# Side-chain size and polarity at a minibinder interface with a DUF7426 protein

The binding site on the DUF7426 family protein from Corynebacterium poses a problem of mixed chemistry. Its helices present aromatic and aliphatic side chains among polar ones, and an adjoining loop sets a phenylalanine between acidic residues. A binder must cover the nonpolar surface without leaving buried charges or backbone groups short of partners.

The target sequence is: MANLGELYDFLTPEDISLTINGVEYKIEPSADVVLRFIADYNSLETFDDTDIAKISAPLVGSEWTEKDGFTGGLPEEMKQAGVPEGVIARVVVTAMLFYKFDEQTATDYYQHGDLGKALKDWNQRMEKAVTEAFEETA

The starting design, a helical minibinder of 90 residues, is: MGVQETLQSFFRKLAQATTPEEAQEVLREIIRYFEENAEELPGQKEVYRDFVEAVREADPNDVEAMKKIVADFVKRFNQNEARRLLRVFQ

Predicted complex (target, then binder):
């Protein structure tokens, strides 16, 4: 008898864990939320910080509006714990980078706050992967 | 699976191609992937247009030229993706 295992072990996206002032927070979007985020991100020809906030908020269980900013989800918990708005925004951008780019890019940005360097390093890793793949098959 | 992961998959297939027919098939798969996505990638449309033009102008018997076209496409796609995001946060 074959046991194919639990289907949702294969469908669940990776979670993110981070700590602020000794409090652990988890970012655990469903697969549907991650897929919708990627589709929304990819559908925009150009975007601004309002667009990025709106499409990224669901990754952290939140909603963003110009009137209220982030409401609900992890940002709400962080606000109630006294986390500054700038740090909350950093967490949301970190989640966006994790699911749109990769874990290393998100980690680099989260730890150092330098988006330009994180994205430059990401691009260099992607270019290296291209070069190595052709060298390995030659 | 995101666009970057999908491109890496196509790219690995192309790196393993040894005949013009195999390379051409991978190029068609890439074009079909971008044409079939309902969400199309308008932020990458110039990069994609240049890729399609390069494919049309390429010697269909030159496997190495086709590999270079895809490598250049992936590099430009990634560079533009980083640039698009950085513009938001400047």
């Amino acid at each position: 008898m074959a046991n194919l295992g639990e289907l949702y072990d294969f469908l669940t996206p990776e979670d993110i864990s981070l700590t602020i002032n000794g409090v652990e927070y988890k970012i655990e979007p469903s697969a549907d939320v991650v897929l919708r985020f990627i589709a929304d991100y990819n559908s925009l020809e150009t975007f601004d910080d309002t667009d990025i906030a709106k499409i990224s908020a669901p990754l952290v269980g939140s909603e963003w509006t110009e009137k209220d900013g982030f409401t609900g989800g992890l940002p709400e918990e962080m606000k109630q714990a006294g986390v500054p708005e700038g740090v909350i925004a950093r967490v949301v951008v970190t989640a966006m980078l994790f699911y749109k780019f990769d874990e290393q890019t998100a980690t680099d940005y989260y730890q150092h706050g330098d988006l330009g360097k994180a994205l430059k390093d990401w691009n260099q890793r992607m270019e290296k992967a291209v070069t190595e793949a052709f060298e390995e098959t030659a | 699976m995101g666009v970057q992961e999908t491109l890496q998959s196509f790219f690995r297939k192309l790196a393993q191609a040894t005949t013009p027919e195999e390379a051409q098939e991978v190029l068609r798969e890439i074009i079909r992937y971008f044409e079939e996505n309902a969400e199309e990638l308008p932020g990458q449309k110039e990069v994609y247009r240049d890729f399609v033009e390069a494919v049309r102008e390429a010697d269909p018997n030159d496997v190495e030229a086709m590999k270079k076209i895809v490598a250049d496409f992936v590099k430009r796609f990634n560079q533009n993706e980083a640039r698009r995001l950085l513009r938001v946060f400047q």

All structures and binding effects described here are predictions from modelled interfaces, not measurements. Each variant is made from, and compared with, the best design up to that point, called the baseline.

## The end of helix 4 and the acidic loop

Relative to the starting baseline, V88L is predicted to make the minibinder a poorer binder of the target. Binder V88, near the end of helix 4, lies against target F47, D48, D49 and I52. Leucine meets the same residues, so its extra bulk appears to bring no new partner, and valine stays.

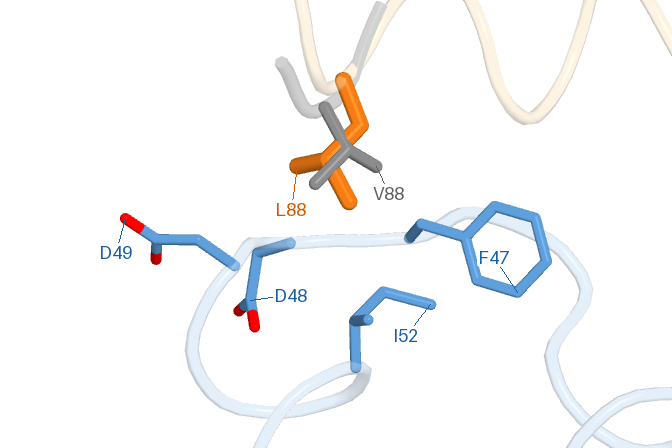
V88L beside target F47, D48, D49 and I52, with the old side chain in gray, the new one in orange and target residues in blue. Throughout, dashed lines are the polar contacts of just the one model drawn; a bond that most other predictions lack is treated as absent in the text.

If we introduce V88E, we expect looser binding. The variant cannot be placed reliably on the target, so its contacts are unknown. A carboxylate near target D48 and D49 would plausibly be repelled, but this is an inference from where valine sits. The baseline is unchanged.

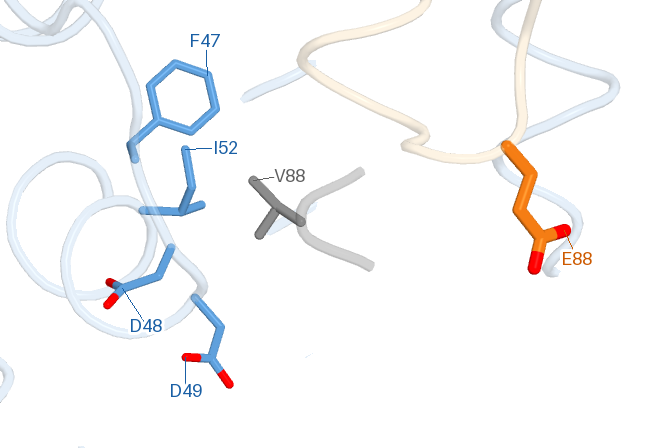
V88E laid onto the earlier design's pose, with target F47, D48, D49 and I52.

Following V88A, the complex shows greatly improved predicted binding. Alanine still touches target F47 and D48, and its backbone now forms a hydrogen bond with that of target D49. It gives up target I52, but binder L85 and F89 both reach that residue, and F89 also meets target D49. Taken with the leucine and glutamate results, this suggests that a small side chain lets the helix settle closer to the loop. V88A enters the baseline.

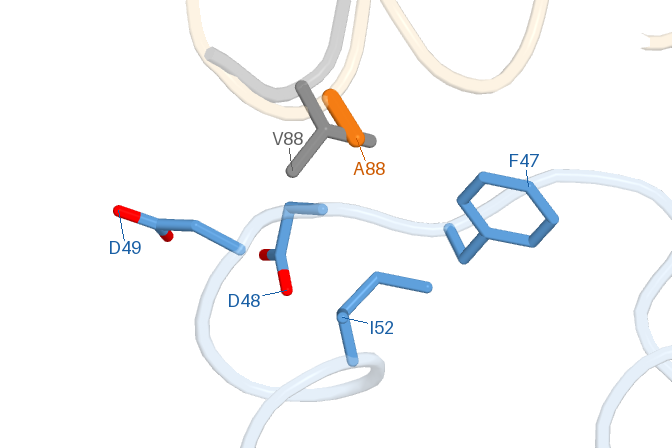
V88A with target F47, D48, D49 and I52.

## The middle of helix 4 and the binder loop

Relative to this baseline, E40L/Q79A gives a far better predicted binder. In the binder loop, E40 only grazes target N42 and S43, and leucine grazes N42 alone, while neighbouring binder L41 loses its contact with that asparagine. On helix 4, alanine gives up the glutamine's hydrogen bond to target E127 but keeps the backbone hydrogen bond to target N123.

These losses do not explain the gain. Removing a negative charge near an acidic loop might help, as might shortening a flexible polar side chain, but neither mutation is tested alone. Both are carried forward.

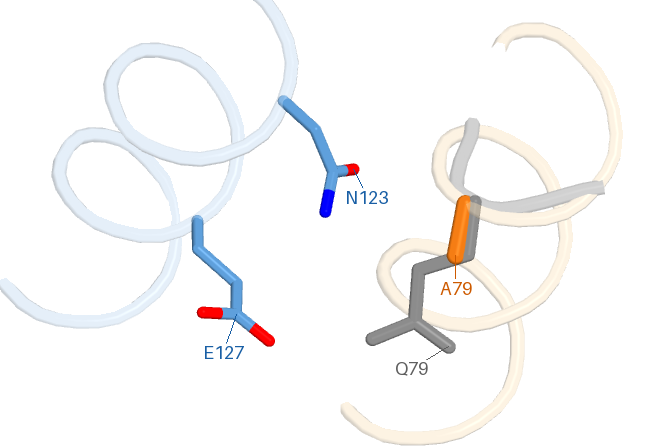
Q79A with target N123 and E127.

## Helix 1 and the target's C-terminal helix

If we introduce F11V, the prediction is tighter binding. Binder F11, on helix 1, rests on target V130, A133 and F134, and valine keeps V130 and F134. Meanwhile, binder Q8 comes to lie against target A129 and hydrogen-bonds to its backbone, and binder L14 reaches target F134. As at position 88, a smaller residue seems to let its neighbours engage. F11V joins the baseline.

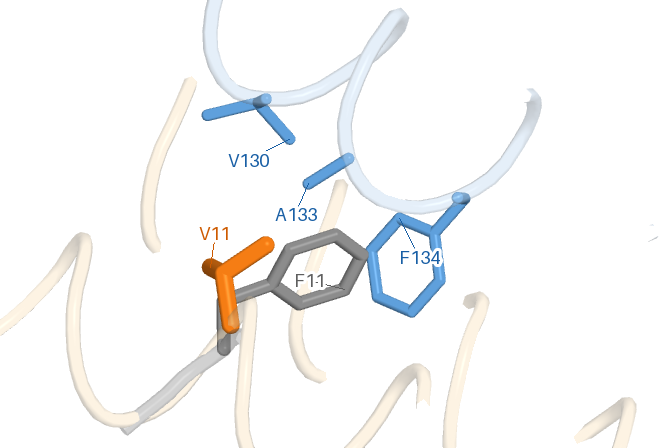
F11V with target V130, A133 and F134.

Following R12K, modelled binding is essentially unchanged. Either side chain at this helix 1 position only brushes target A133, and the positive charge is conserved, so the interface probably registers little difference. The baseline keeps arginine.

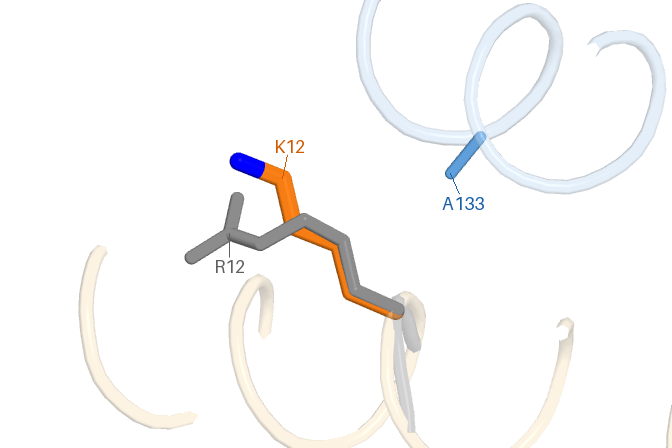
R12K with target A133.

## Around target L44 and E45

Compared with the baseline, R84V yields a poorer predicted binder. Binder R84, on helix 4, lies against target F47 and donates a hydrogen bond to the backbone of target L44. Valine preserves the nonpolar contact but cannot make that bond. Binder P42 also loses target S43, and binder E81 exchanges its contacts with target Y41 for a salt bridge to target K100. Arginine's long reach and polar tip may help position the target loop, and it is retained.

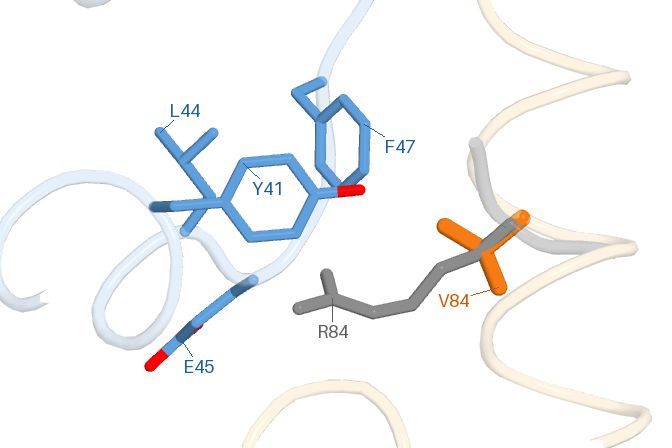
R84V with target Y41, L44, E45 and F47.

If we introduce G43D, we expect much looser binding. Binder G43 sits in a loop, just within reach of target L44 and E45, and aspartate skims only E45. Binder R84 gains a hydrogen bond to the backbone of target E45, but on helix 1, Q4 loses target W122 and Q8 loses target A129. Charge repulsion, or the loss of a loop conformation that needs glycine, could shift the binder enough to account for these distant changes. Glycine stays.

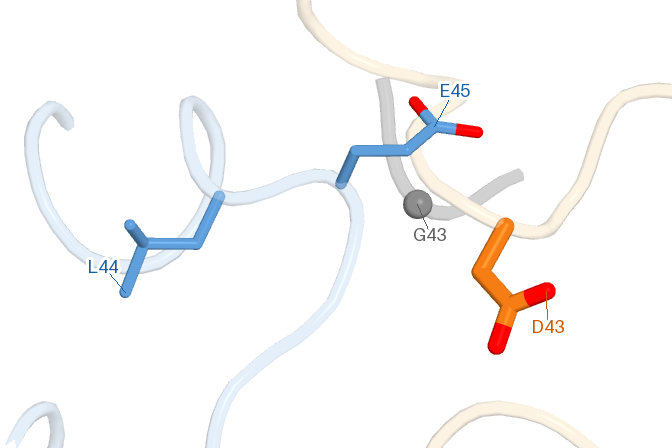
G43D with target L44 and E45.

## The margins of the interface

Following L14F, the complex shows about the same computed binding. Binder L14, on helix 1, rests against target F134, whereas phenylalanine makes only glancing contact with it. The added ring does not appear to produce useful aromatic packing, and a new contact between binder E81 and target K100 brings no evident benefit. Leucine is kept.

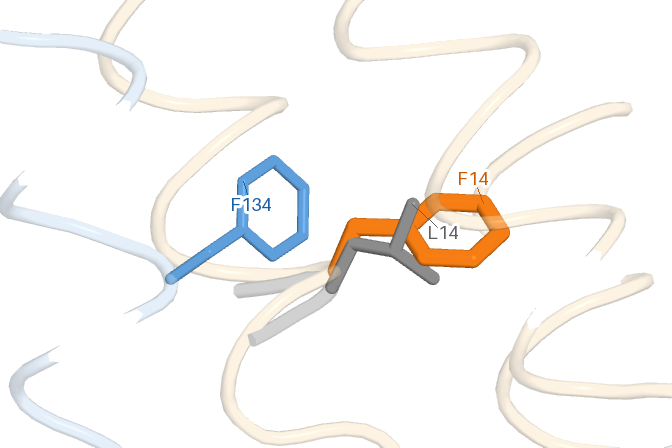
L14F with target F134.

Relative to the baseline, A79T is predicted to give an equivalent binder. Threonine keeps the backbone hydrogen bond from this helix 4 position to target N123 and adds another to the same residue. Its value may be offset by the cost of desolvating a hydroxyl, or by threonine's lower helix propensity. Alanine remains.

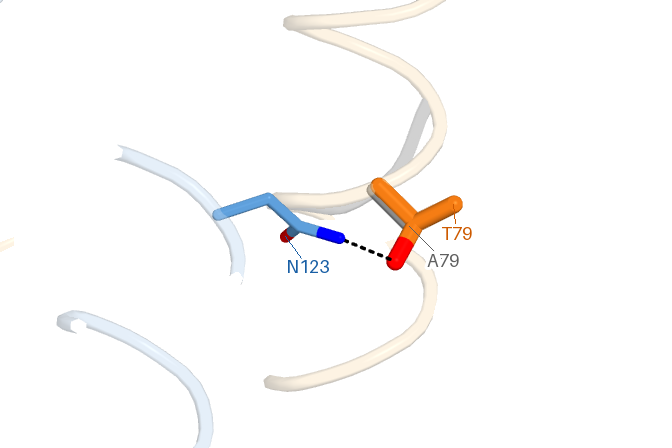
A79T with target N123.

If we introduce K45R, predicted binding holds steady. Binder K45, on helix 3, forms a salt bridge with target E45, while arginine finds no persistent partner in this model. The ion pair therefore seems to contribute little, as is common when water competes for both charges. The mutation is not adopted.

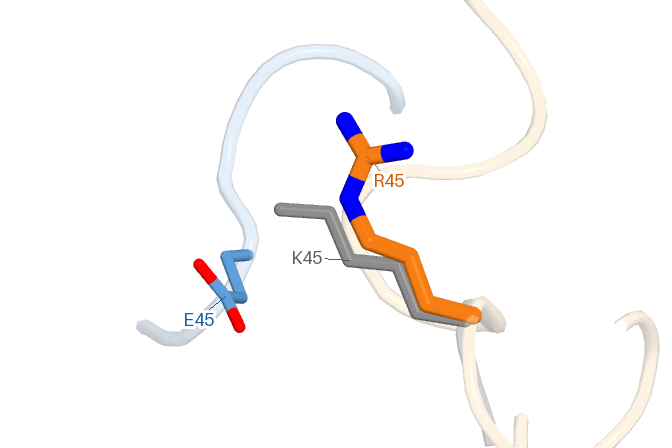
Binder K45R with target E45.

## Nonpolar surfaces on the target helices

Following L85V, the modelled complex binds about as well as before. Binder L85 projects from helix 4 into a hydrophobic cluster of target F47, I52, M96, F101 and L119. Valine loses I52 and M96 but picks up target Y41, and binder E81 gains contact with target K100. The cluster apparently accommodates either aliphatic residue, and the baseline keeps leucine.

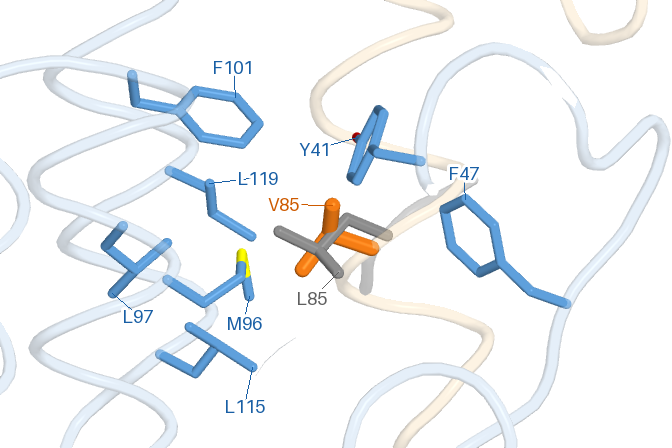
L85V with target Y41, F47, M96, L97, F101, L115 and L119.

Against the baseline, Q8M makes a binder of similar predicted strength. On helix 1, glutamine touches target A129 and hydrogen-bonds to its backbone, whereas methionine lies across target A129 and V130. Added nonpolar contact plausibly compensates for the lost bond. Glutamine is retained.

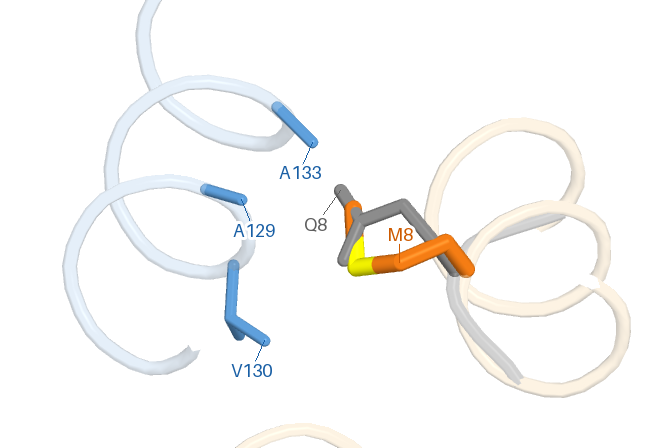
Q8M with target A129, V130 and A133.

If we introduce L86Y, we expect little change in binding. Binder L86, on helix 4, covers target L115 and G116. Tyrosine keeps only G116, while binder A82 gains contact with target L119. Packing seems to be redistributed without net benefit, so leucine stays.

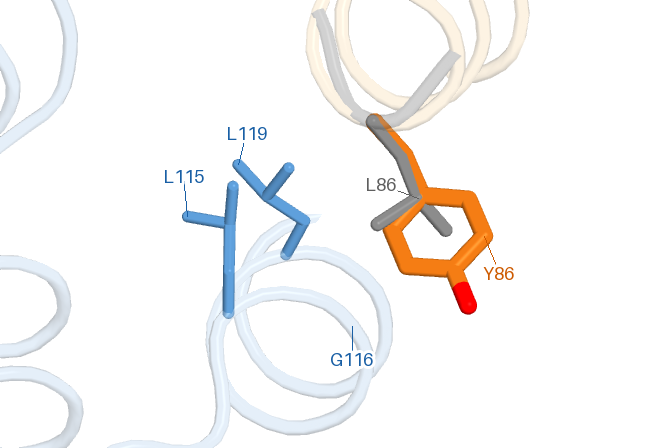
L86Y with target L115, G116 and L119.

Following E81T, computed binding remains about level. Binder E81, on helix 4, hydrogen-bonds to target Y41 and lies against that ring and target F101. Threonine keeps F101 and trades Y41 for target W122, while binder R84 gains a hydrogen bond to the backbone of target E45. The bond to Y41 thus appears replaceable, although the baseline keeps glutamate.

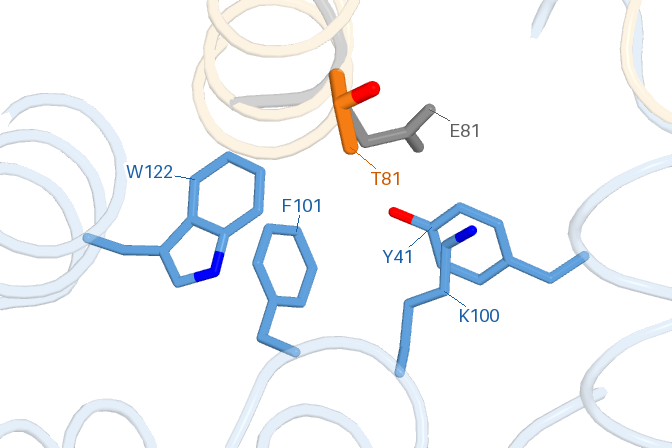
E81T with target Y41, K100, F101 and W122.

## Target F134 and the acidic loop

Relative to the baseline, A71I/R84L is predicted to make a poorer binder. Both mutations lie on helix 4. Isoleucine touches target F134 as alanine does, and leucine keeps target F47 but lacks arginine's hydrogen bond to the backbone of target L44. Binder Q8 and L14 lose target A129 and F134, respectively. In exchange, binder Q4 reaches target M126, and binder E81 meets target W122 and pairs with target K100.

The result echoes R84V and is consistent with a need for arginine's hydrogen bond, although added bulk at position 71 could also displace helix 1. The effects cannot be separated, and neither mutation is kept.

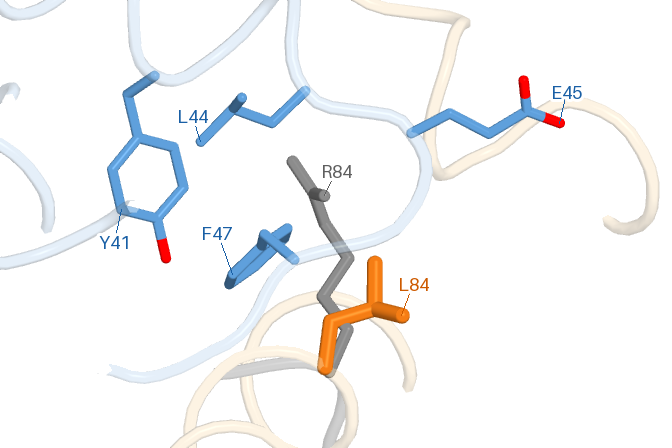
R84L with target Y41, L44, E45 and F47.

If we introduce L14M/K45R, the prediction is steady binding. Methionine on helix 1 takes over leucine's contact with target F134, and arginine on helix 3 here preserves the salt bridge to target E45. Variants carrying K45R thus fare alike with or without the bridge, which again suggests a minor role for it. The baseline stands.

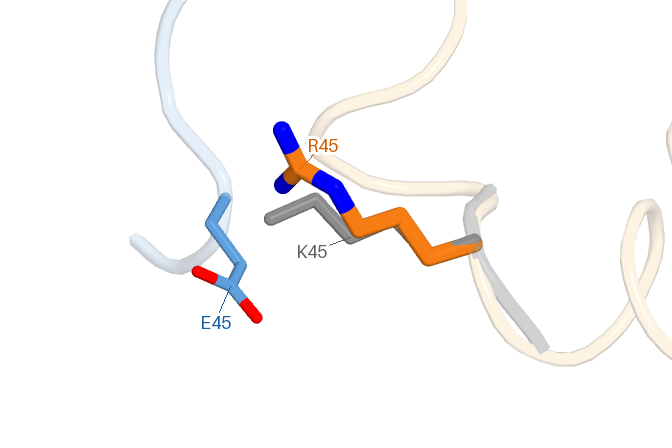
K45R, from the L14M/K45R variant, with target E45.

## Helix 4 opposite target W122

Following A82L, the complex shows impaired predicted binding. Binder A82 sits against target W122. Leucine instead contacts target L119 and N123, and binder L86 also reaches L119. A plausible reading is that the helices approach closely here, so that a larger side chain disturbs the fit even as it finds new neighbours. Alanine is retained.

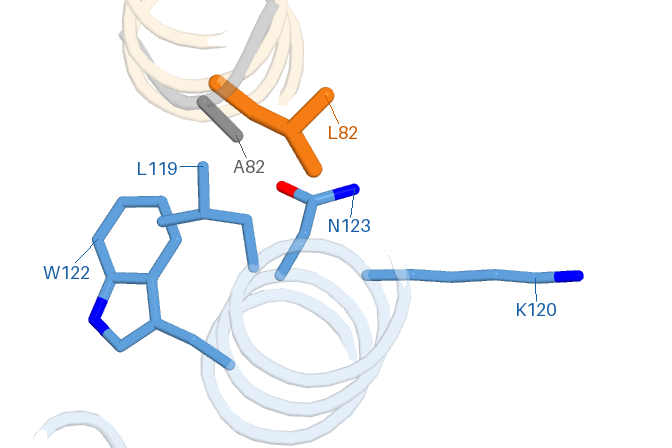
A82L with target L119, K120, W122 and N123.

## The interface as a whole

The best design in the series carries F11V/E40L/Q79A/V88A. It is predicted to bind far better than the start, and its interface is modelled with confidence.

Its sequence is: MGVQETLQSFVRKLAQATTPEEAQEVLREIIRYFEENAELLPGQKEVYRDFVEAVREADPNDVEAMKKIVADFVKRFNANEARRLLRAFQ

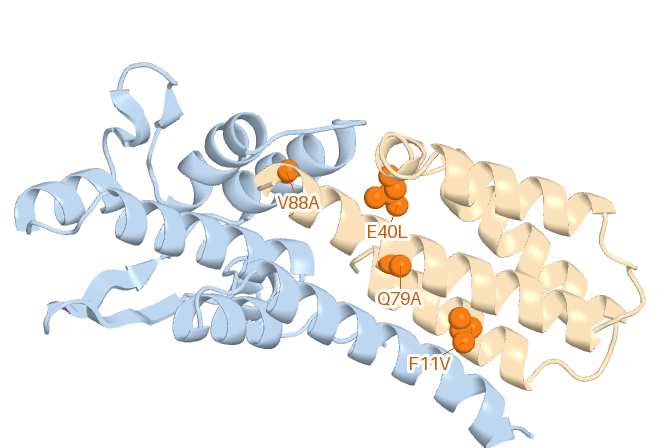
The final complex, with the target in pale blue, the binder in pale orange and the side chains that differ from the start as orange spheres.

The predictions favor a binder whose helix 4 carries most of the interface, with hydrophobic side chains reaching into the target and small ones where the chains appear to draw close. Binder position 85 accepts leucine or valine against target F47, F101 and L119, and binder F89, which is never varied, covers target I52, V93 and L115. Alanine is preferred at binder positions 82 and 88. On helix 1, valine is preferred to phenylalanine at position 11, opposite target V130 and F134. Binder L40 and A79 are favored as a pair, with threonine also tolerated at 79.

Along the target's acidic loop, the predictions favor arginine at binder position 84, where it can hydrogen-bond to the backbone, and glycine at 43. Binder positions 8, 12, 14, 45, 81 and 86 tolerate the substitutions examined without clear gain. The changes to avoid, on this computed evidence, are added bulk at 82 or 88, an aliphatic replacement for R84, and an acidic side chain at 43 or 88, where it would face the target's own carboxylates.